# Design review: an antibody Fv against ribosomal protein uL22

The target was the bacterial large ribosomal subunit protein uL22.

Target sequence: MPALARAVARHVRMTPRKVGYVALPLRKQTVAAALVQLSVTNRRAAKPLVKLLASAFANARQRHPELREEDVIISKLVADEGPRWKRFRAAAFGRAAPILKRTTHITVELEKKP

Starting Fv, numbered sequentially along each chain: VH: QVQLVQSGAEVKKPGASVKVSCKASGYNLLLYNMNWVRQAPGQGLEWMGWISAVEDRTNYAQKVQGRVTMTADTSTSTAYMDLRSLRSDDTAVYYCARPIGYHPGNAMDVWGQGTTVTVSS VL: DIVMTQTPLSLSVTPGQPASISCKSSQSVLYNGTDTLLYWYLQKPGQPPQLLIYKASNRYSGVPDRFSGSGSGTDFTLKISRVEAEDVGIYYCMQGLQSPYTFGQGTKVEIK

A model of the two together, with the target as the first chain:
């Protein structure tokens, strides 16, 4: 079944577990309710999720400009592992030690509330 | 009901500044940019800029760049447009307007009632 | 800047007759090969503008079907199949492709 709208945030600079913790309670909620919950969430993942929801909702309104955020539910919200990137810090013996930083790809799909 | 309600009319002297408010109700300000458009008496529409509350970013028309500041307060669901160093050719009705969606440059489907700013010596 | 040119600037129409307004852009307003970012607004006397048509040809919610938009590339047309008294006002086209977003000069529609 095609979703009403979809959006993806790629290369979010935090782990999928941290994103998933914030995202889990948002599933199956309306966009309106999810934004209220995110507004009181004091976690780094809240801002990327707000932006992602805003992007997905805008995609839905391109086709259906009459839609309101209380008429649309989050049918899919998934945090997948993205590519890792290297940073370096000073290490013993005059070497640089790599630090691997994990990233997350977040996918949201929206559907019309039944 | 989705609605934009603006502050009342203002009379200013050249060189002063004006700050127009735009209170949004019936929707979440984070989901949409807010545009500002003005209309001088007997003239057409002129886009002034937009603010994105979610990205905390602005885009101003070059003609008003350096004299305008647009802000948004999501806790009060209110956008503001502050225009400084007023000149007589800034006399206009100022509108806030919500685009259909997040993307800049979309059609504006909800408009405020307008705020008349008169600049005269 | 993309210049939007409307013709005519004024139009006097007998009630029940058709009206047609042209809008020409100084360059294409096509986005990503798919979306034409051309919009039409009506400003009735003493009111803020209201959206009629988005993306060249799509009627906005609540807009009567006597309004239709067409065109592509740089040439666009708004048609009113039968003008009614409540259609009086100034019609503006607008491009949304690039900042600064620009309007046409307006076309005043009056009833004879």

Every structure and every effect on binding described here came from computation, not from an experiment.

## 1. Heavy Y32→M/I100→D/Y102→D

By the model's reckoning, the heavy Y32→M/I100→D/Y102→D candidate was a far weaker binder than the starting design, which remained the baseline. Heavy Y32 had lain against target F57 and R61 and hydrogen-bonded to the latter. Heavy I100 had met target R61 and P65, and heavy Y102 had covered target A58. The candidate could not be placed reliably, perhaps because so much nonpolar surface was lost, but no single change could be blamed.

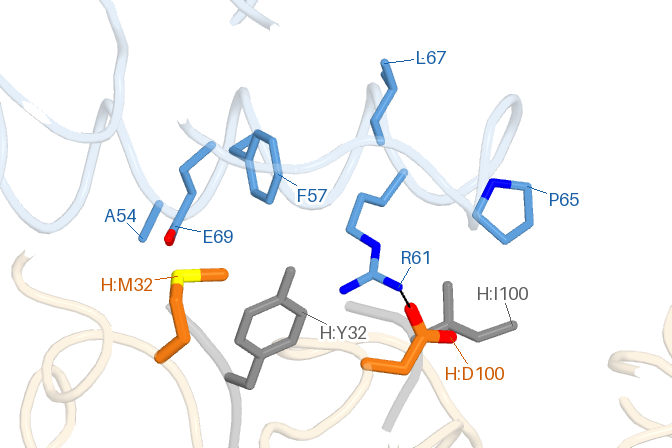
Heavy I100→D and Y32→M, with old side chains in gray, new ones in orange, and target residues including F57, R61 and P65 in blue. In every panel, a dashed line is a polar contact in that particular model; the description keeps to bonds found in a majority of the models.

## 2. Heavy Y32→R

In the computational screen, heavy Y32→R was predicted to weaken binding greatly, and it was dropped. No dependable complex emerged. Arginine removed the ring that had rested on target F57 and R61, and probably brought a repelling positive charge close to R61.

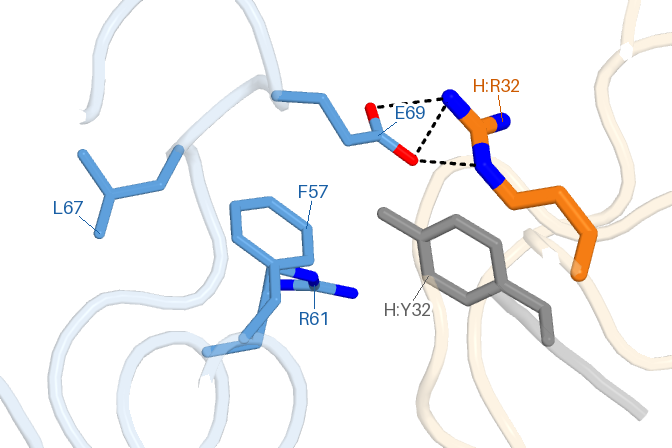
Heavy Y32→R beside target F57, R61, L67 and E69.

## 3. Heavy L31→I/R98→K/D109→I

Heavy L31→I/R98→K/D109→I seemed to diminish predicted affinity sharply, so the baseline stood. Heavy L31 had nestled among target V31, L35, A54, F57 and E69. Heavy D109 had formed a salt bridge with target R61, possibly offsetting the nearby positive charge of heavy R98. The new binding mode was uncertain, leaving both the lost bridge and isoleucine's different branching as plausible causes.

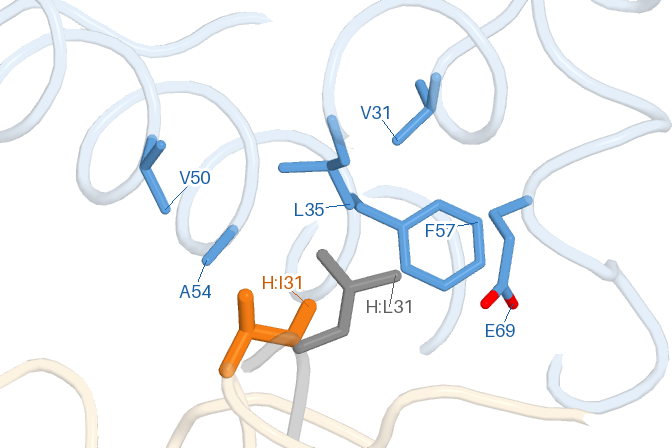
Heavy L31→I, laid onto the earlier design's pose, among target V31, L35, A54 and F57.

## 4. Heavy Y32→T

Relative to the baseline, computed affinity decreased after heavy Y32→T, and the change was not kept. The loss was smaller than with arginine, though again no trustworthy structure resulted. Threonine retained a hydroxyl but was probably too short to reproduce tyrosine's contacts with target F57 and R61.

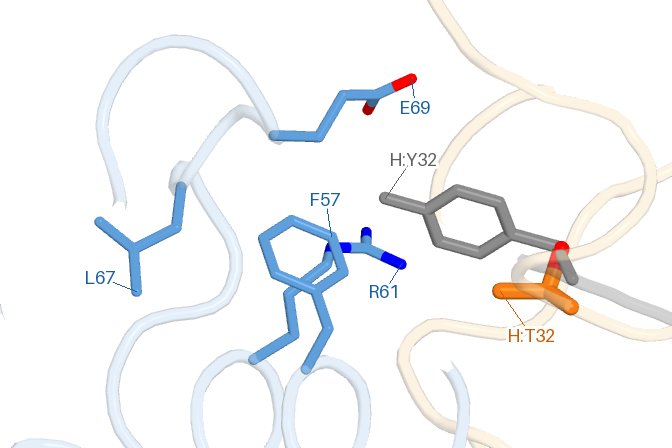
Heavy Y32→T with target F57, R61, L67 and E69.

## 5. Heavy N28→D/L30→F/Y102→H

The heavy N28→D/L30→F/Y102→H changes seemed to hurt badly in the model and were discarded. Heavy N28 had touched target L35 and bonded through its backbone to target E69. Heavy L30 had only grazed target V50 and A54, while heavy Y102 had leaned on target A58. An aspartate near E69 might have been repelled, but the candidate's placement was too doubtful to confirm this.

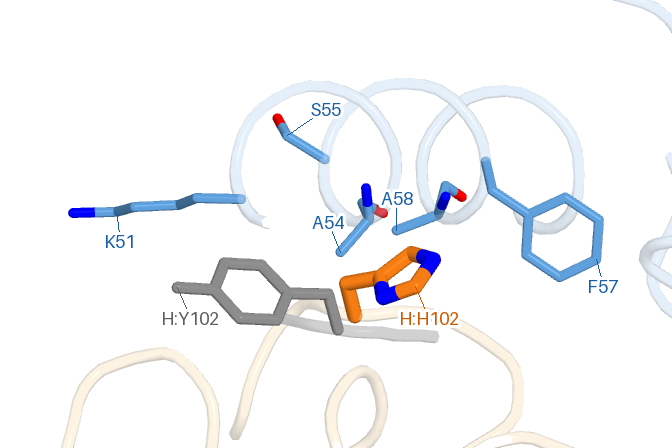
Heavy Y102→H, laid onto the earlier design's pose, near target A54, S55 and A58.

## 6. Heavy Y27→K/L31→N/E55→Q

The model rated heavy Y27→K/L31→N/E55→Q a much weaker binder than the baseline, which was retained. Heavy Y27 and E55 had made only glancing contact with target E69 and K51, respectively, whereas heavy L31 had occupied a largely hydrophobic patch. Putting polar asparagine there was the likeliest cost, although the changes came together and yielded no reliable complex.

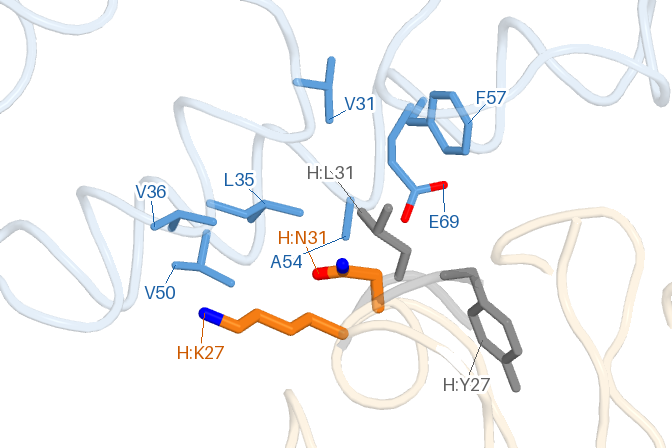
Heavy L31→N and Y27→K, laid onto the earlier design's pose, with target V31, L35, F57 and E69.

## 7. Heavy L31→F/D109→L

Heavy L31→F/D109→L was predicted to weaken binding severely and was set aside. Phenylalanine may have crowded the space leucine had filled between target L35, A54 and F57, and leucine at heavy 109 could not form the salt bridge to target R61. No convincing structure was available to weigh the two explanations.

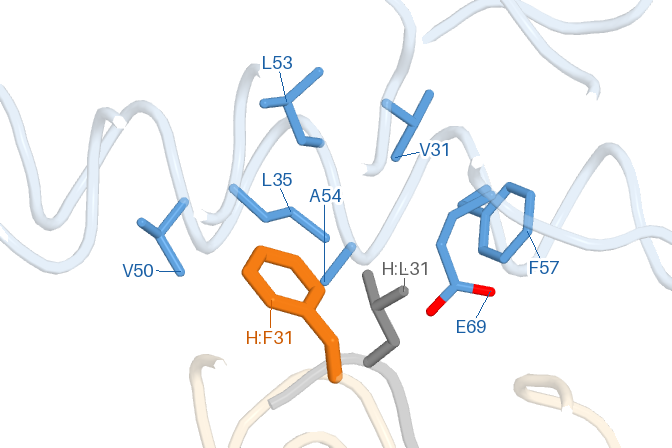
Heavy L31→F among target V31, L35, A54 and F57.

## 8. Heavy P99→G

Heavy P99→G seemed to enhance predicted affinity, and this candidate became the baseline. Neither proline nor glycine at this CDR-H3 position made a lasting contact with the target. Elsewhere, light K55 gained a hydrogen bond to the backbone of target Q62. The benefit was presumably indirect: replacing rigid proline with flexible glycine may have let the neighboring loops settle differently.

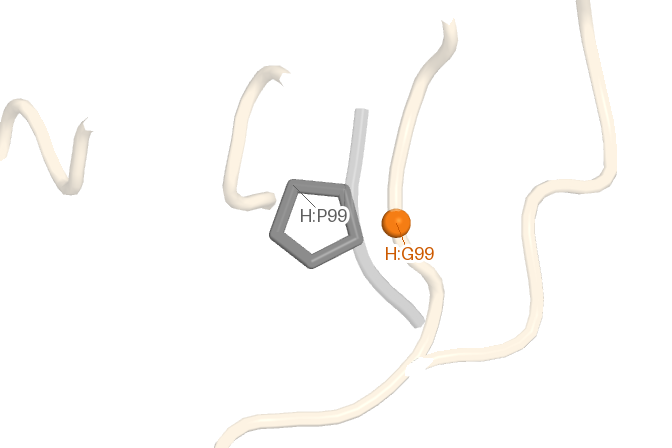
Heavy P99→G, with no target residue close enough to be drawn.

## 9. Heavy I100→F/N106→T and light Y60→L

Computed affinity increased over the baseline after heavy I100→F/N106→T with light Y60→L, and all three changes were carried forward. Heavy I100 had contacted target P65 and made a backbone hydrogen bond to target R61. Phenylalanine lacked that bond but spread across target P65 and E66. Heavy 106 had no persistent target contact before or after, and light 60 lay against target E66 as either residue. Aromatic rings often sit well on proline, making heavy F100 a plausible contributor, though it was never tested alone.

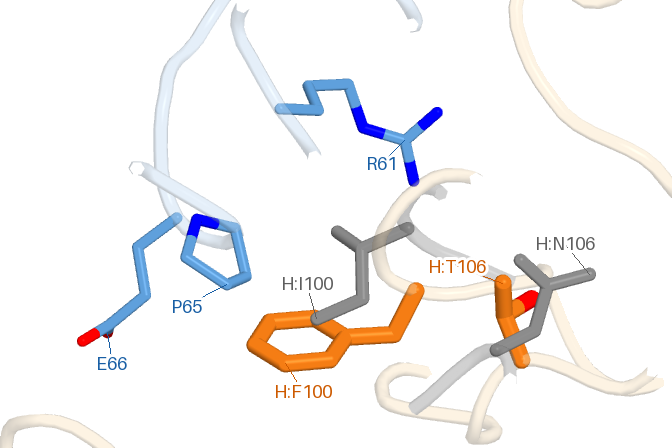
Heavy I100→F and N106→T with target R61, P65 and E66.

## 10. Heavy Y32→T and light K55→T/S61→R

Combining heavy Y32→T with light K55→T/S61→R seemed to hurt modelled binding greatly, and the baseline held. Heavy Y32 had rested on target F57 and R61, its hydrogen bond by now going to target E69. Light K55 had bonded to the backbone of target Q62, and the backbone of light S61 to target E66. The new contacts could not be established. Heavy Y32→T had already been unfavorable alone, and threonine at light 55 probably lacked lysine's reach.

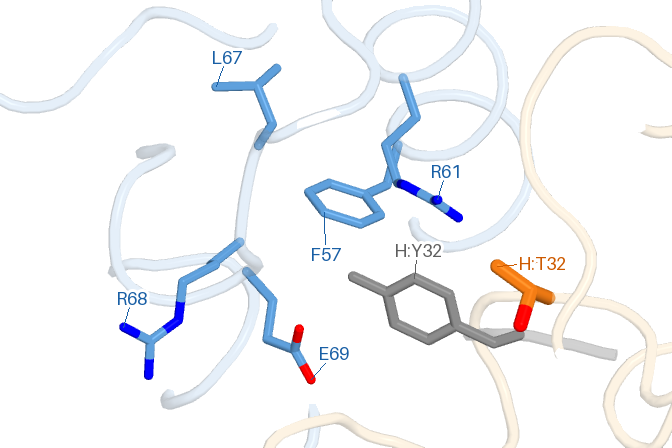
Heavy Y32→T near target F57, R61, R68 and E69.

## 11. Heavy N28→F/G101→R and light Y54→L

By the model's estimate, heavy N28→F/G101→R with light Y54→L bound far more weakly than the baseline, and it was not adopted. Heavy F28 kept the backbone bond to target E69 and extended its packing from target L35 to A32, V36 and E69. Heavy G101 had only skimmed target R61, whereas arginine pressed against target A54 and bonded to its backbone. Light 54 stayed on target P65, and heavy L30 gained packing against target V50. These contacts did not explain the loss, a reminder that added contacts need not mean a better design.

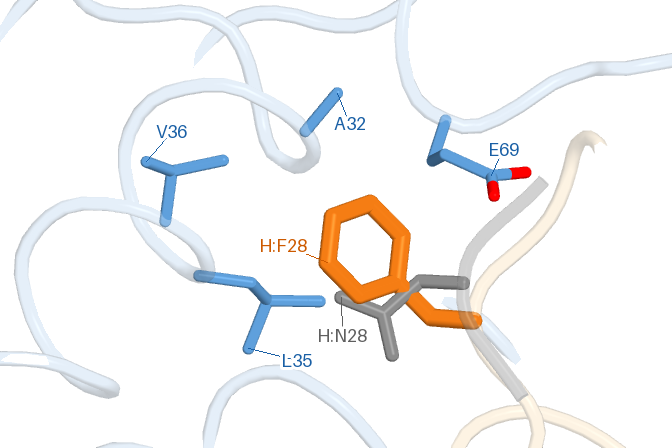
Heavy N28→F beside target A32, L35, V36 and E69.

## 12. Heavy A53→P/Y102→S

In the screen, heavy A53→P/Y102→S was predicted to strengthen binding, and both changes entered the baseline. Heavy Y102 had simply rested on target A58. Serine kept that contact and added hydrogen bonds to the backbone of target A58 and Q62, its small size probably letting the hydroxyl approach the helix. Heavy 53 made no consistent target contact as either residue, but proline might have stiffened CDR-H2, so the credit could not be assigned.

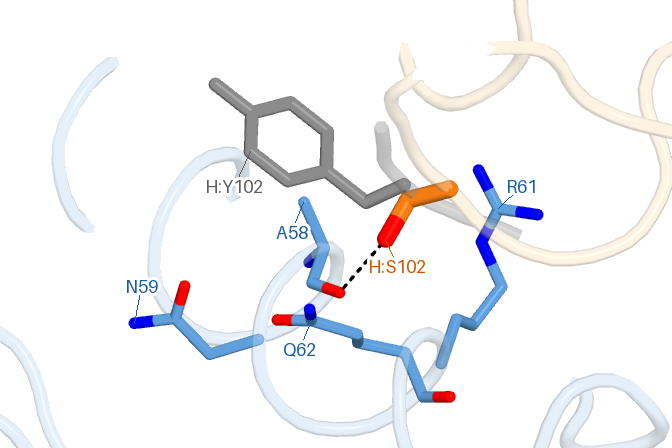
Heavy Y102→S with target A58, N59, R61 and Q62.

## 13. Heavy N28→D/G101→D

Predicted affinity fell far below the baseline after heavy N28→D/G101→D, and neither change was kept. The backbones of heavy N28 and G101 had hydrogen-bonded to target E69 and R61, respectively. The candidate found no well-defined binding mode. As in candidate 5, heavy D28 might have repelled target E69, while a side chain at heavy 101 might have strained a loop shape that suited glycine.

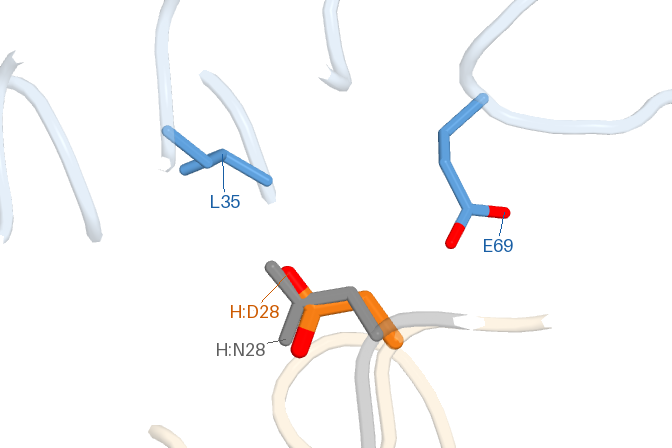
Heavy N28→D beside target L35 and E69.

## 14. Heavy G26→E/L31→F/G99→D

The heavy G26→E/L31→F/G99→D changes seemed to hurt predicted binding severely and were rejected. Heavy G26 and G99 had merely brushed target R68 and R61, respectively. Heavy L31 had fitted against target L35, A54, F57 and E69, with a backbone bond to target R61. No reliable placement followed. Crowding by phenylalanine was again plausible, as was lost flexibility at either glycine.

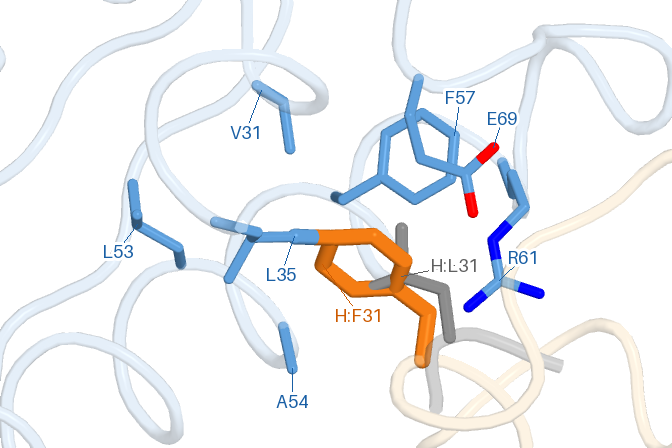
Heavy L31→F among target L35, A54, F57 and R61.

## The best design and what the predictions favored

Candidate 12 was the best overall and was predicted to bind far better than the starting design, with a confidently modelled interface. It carried heavy A53→P/P99→G/I100→F/Y102→S/N106→T and light Y60→L.

Final sequence: VH: QVQLVQSGAEVKKPGASVKVSCKASGYNLLLYNMNWVRQAPGQGLEWMGWISPVEDRTNYAQKVQGRVTMTADTSTSTAYMDLRSLRSDDTAVYYCARGFGSHPGTAMDVWGQGTTVTVSS VL: DIVMTQTPLSLSVTPGQPASISCKSSQSVLYNGTDTLLYWYLQKPGQPPQLLIYKASNRLSGVPDRFSGSGSGTDFTLKISRVEAEDVGIYYCMQGLQSPYTFGQGTKVEIK

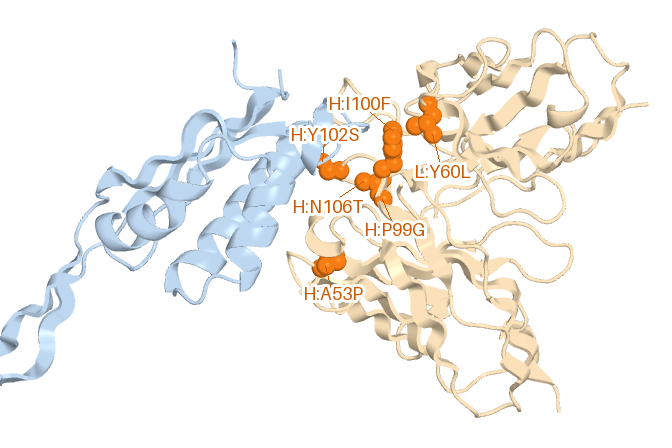
The whole final complex, with the target in pale blue, the binder in pale orange, and side chains that differ from the start as orange spheres.

On the target's helical face, the predictions favored leucine at heavy 31, against target L35, A54 and F57, and tyrosine at heavy 32, spanning target F57, R61 and E69. The evidence for tyrosine was firmer, since it came from single changes. Heavy V54 added nonpolar contact with target K51 and A54.

Around target A58, R61 and Q62, the favored design relied on hydrogen bonds from small heavy G101 and S102, joined by heavy H103 and light K55. Flexible glycine at heavy 99 was the only improvement isolated on its own. The target's P65–E66 loop was covered by aromatic or nonpolar side chains at heavy F100, light Y54 and light L60, with a backbone bond from light S61.

The predictions argued against arginine or threonine at heavy 32. Less directly, because other changes accompanied them, they disfavored polar, bulkier or differently branched residues at heavy 31, aspartate or phenylalanine at heavy 28, charged residues at heavy 101, and nonpolar replacements for heavy D109, the starting design's salt-bridge partner for target R61.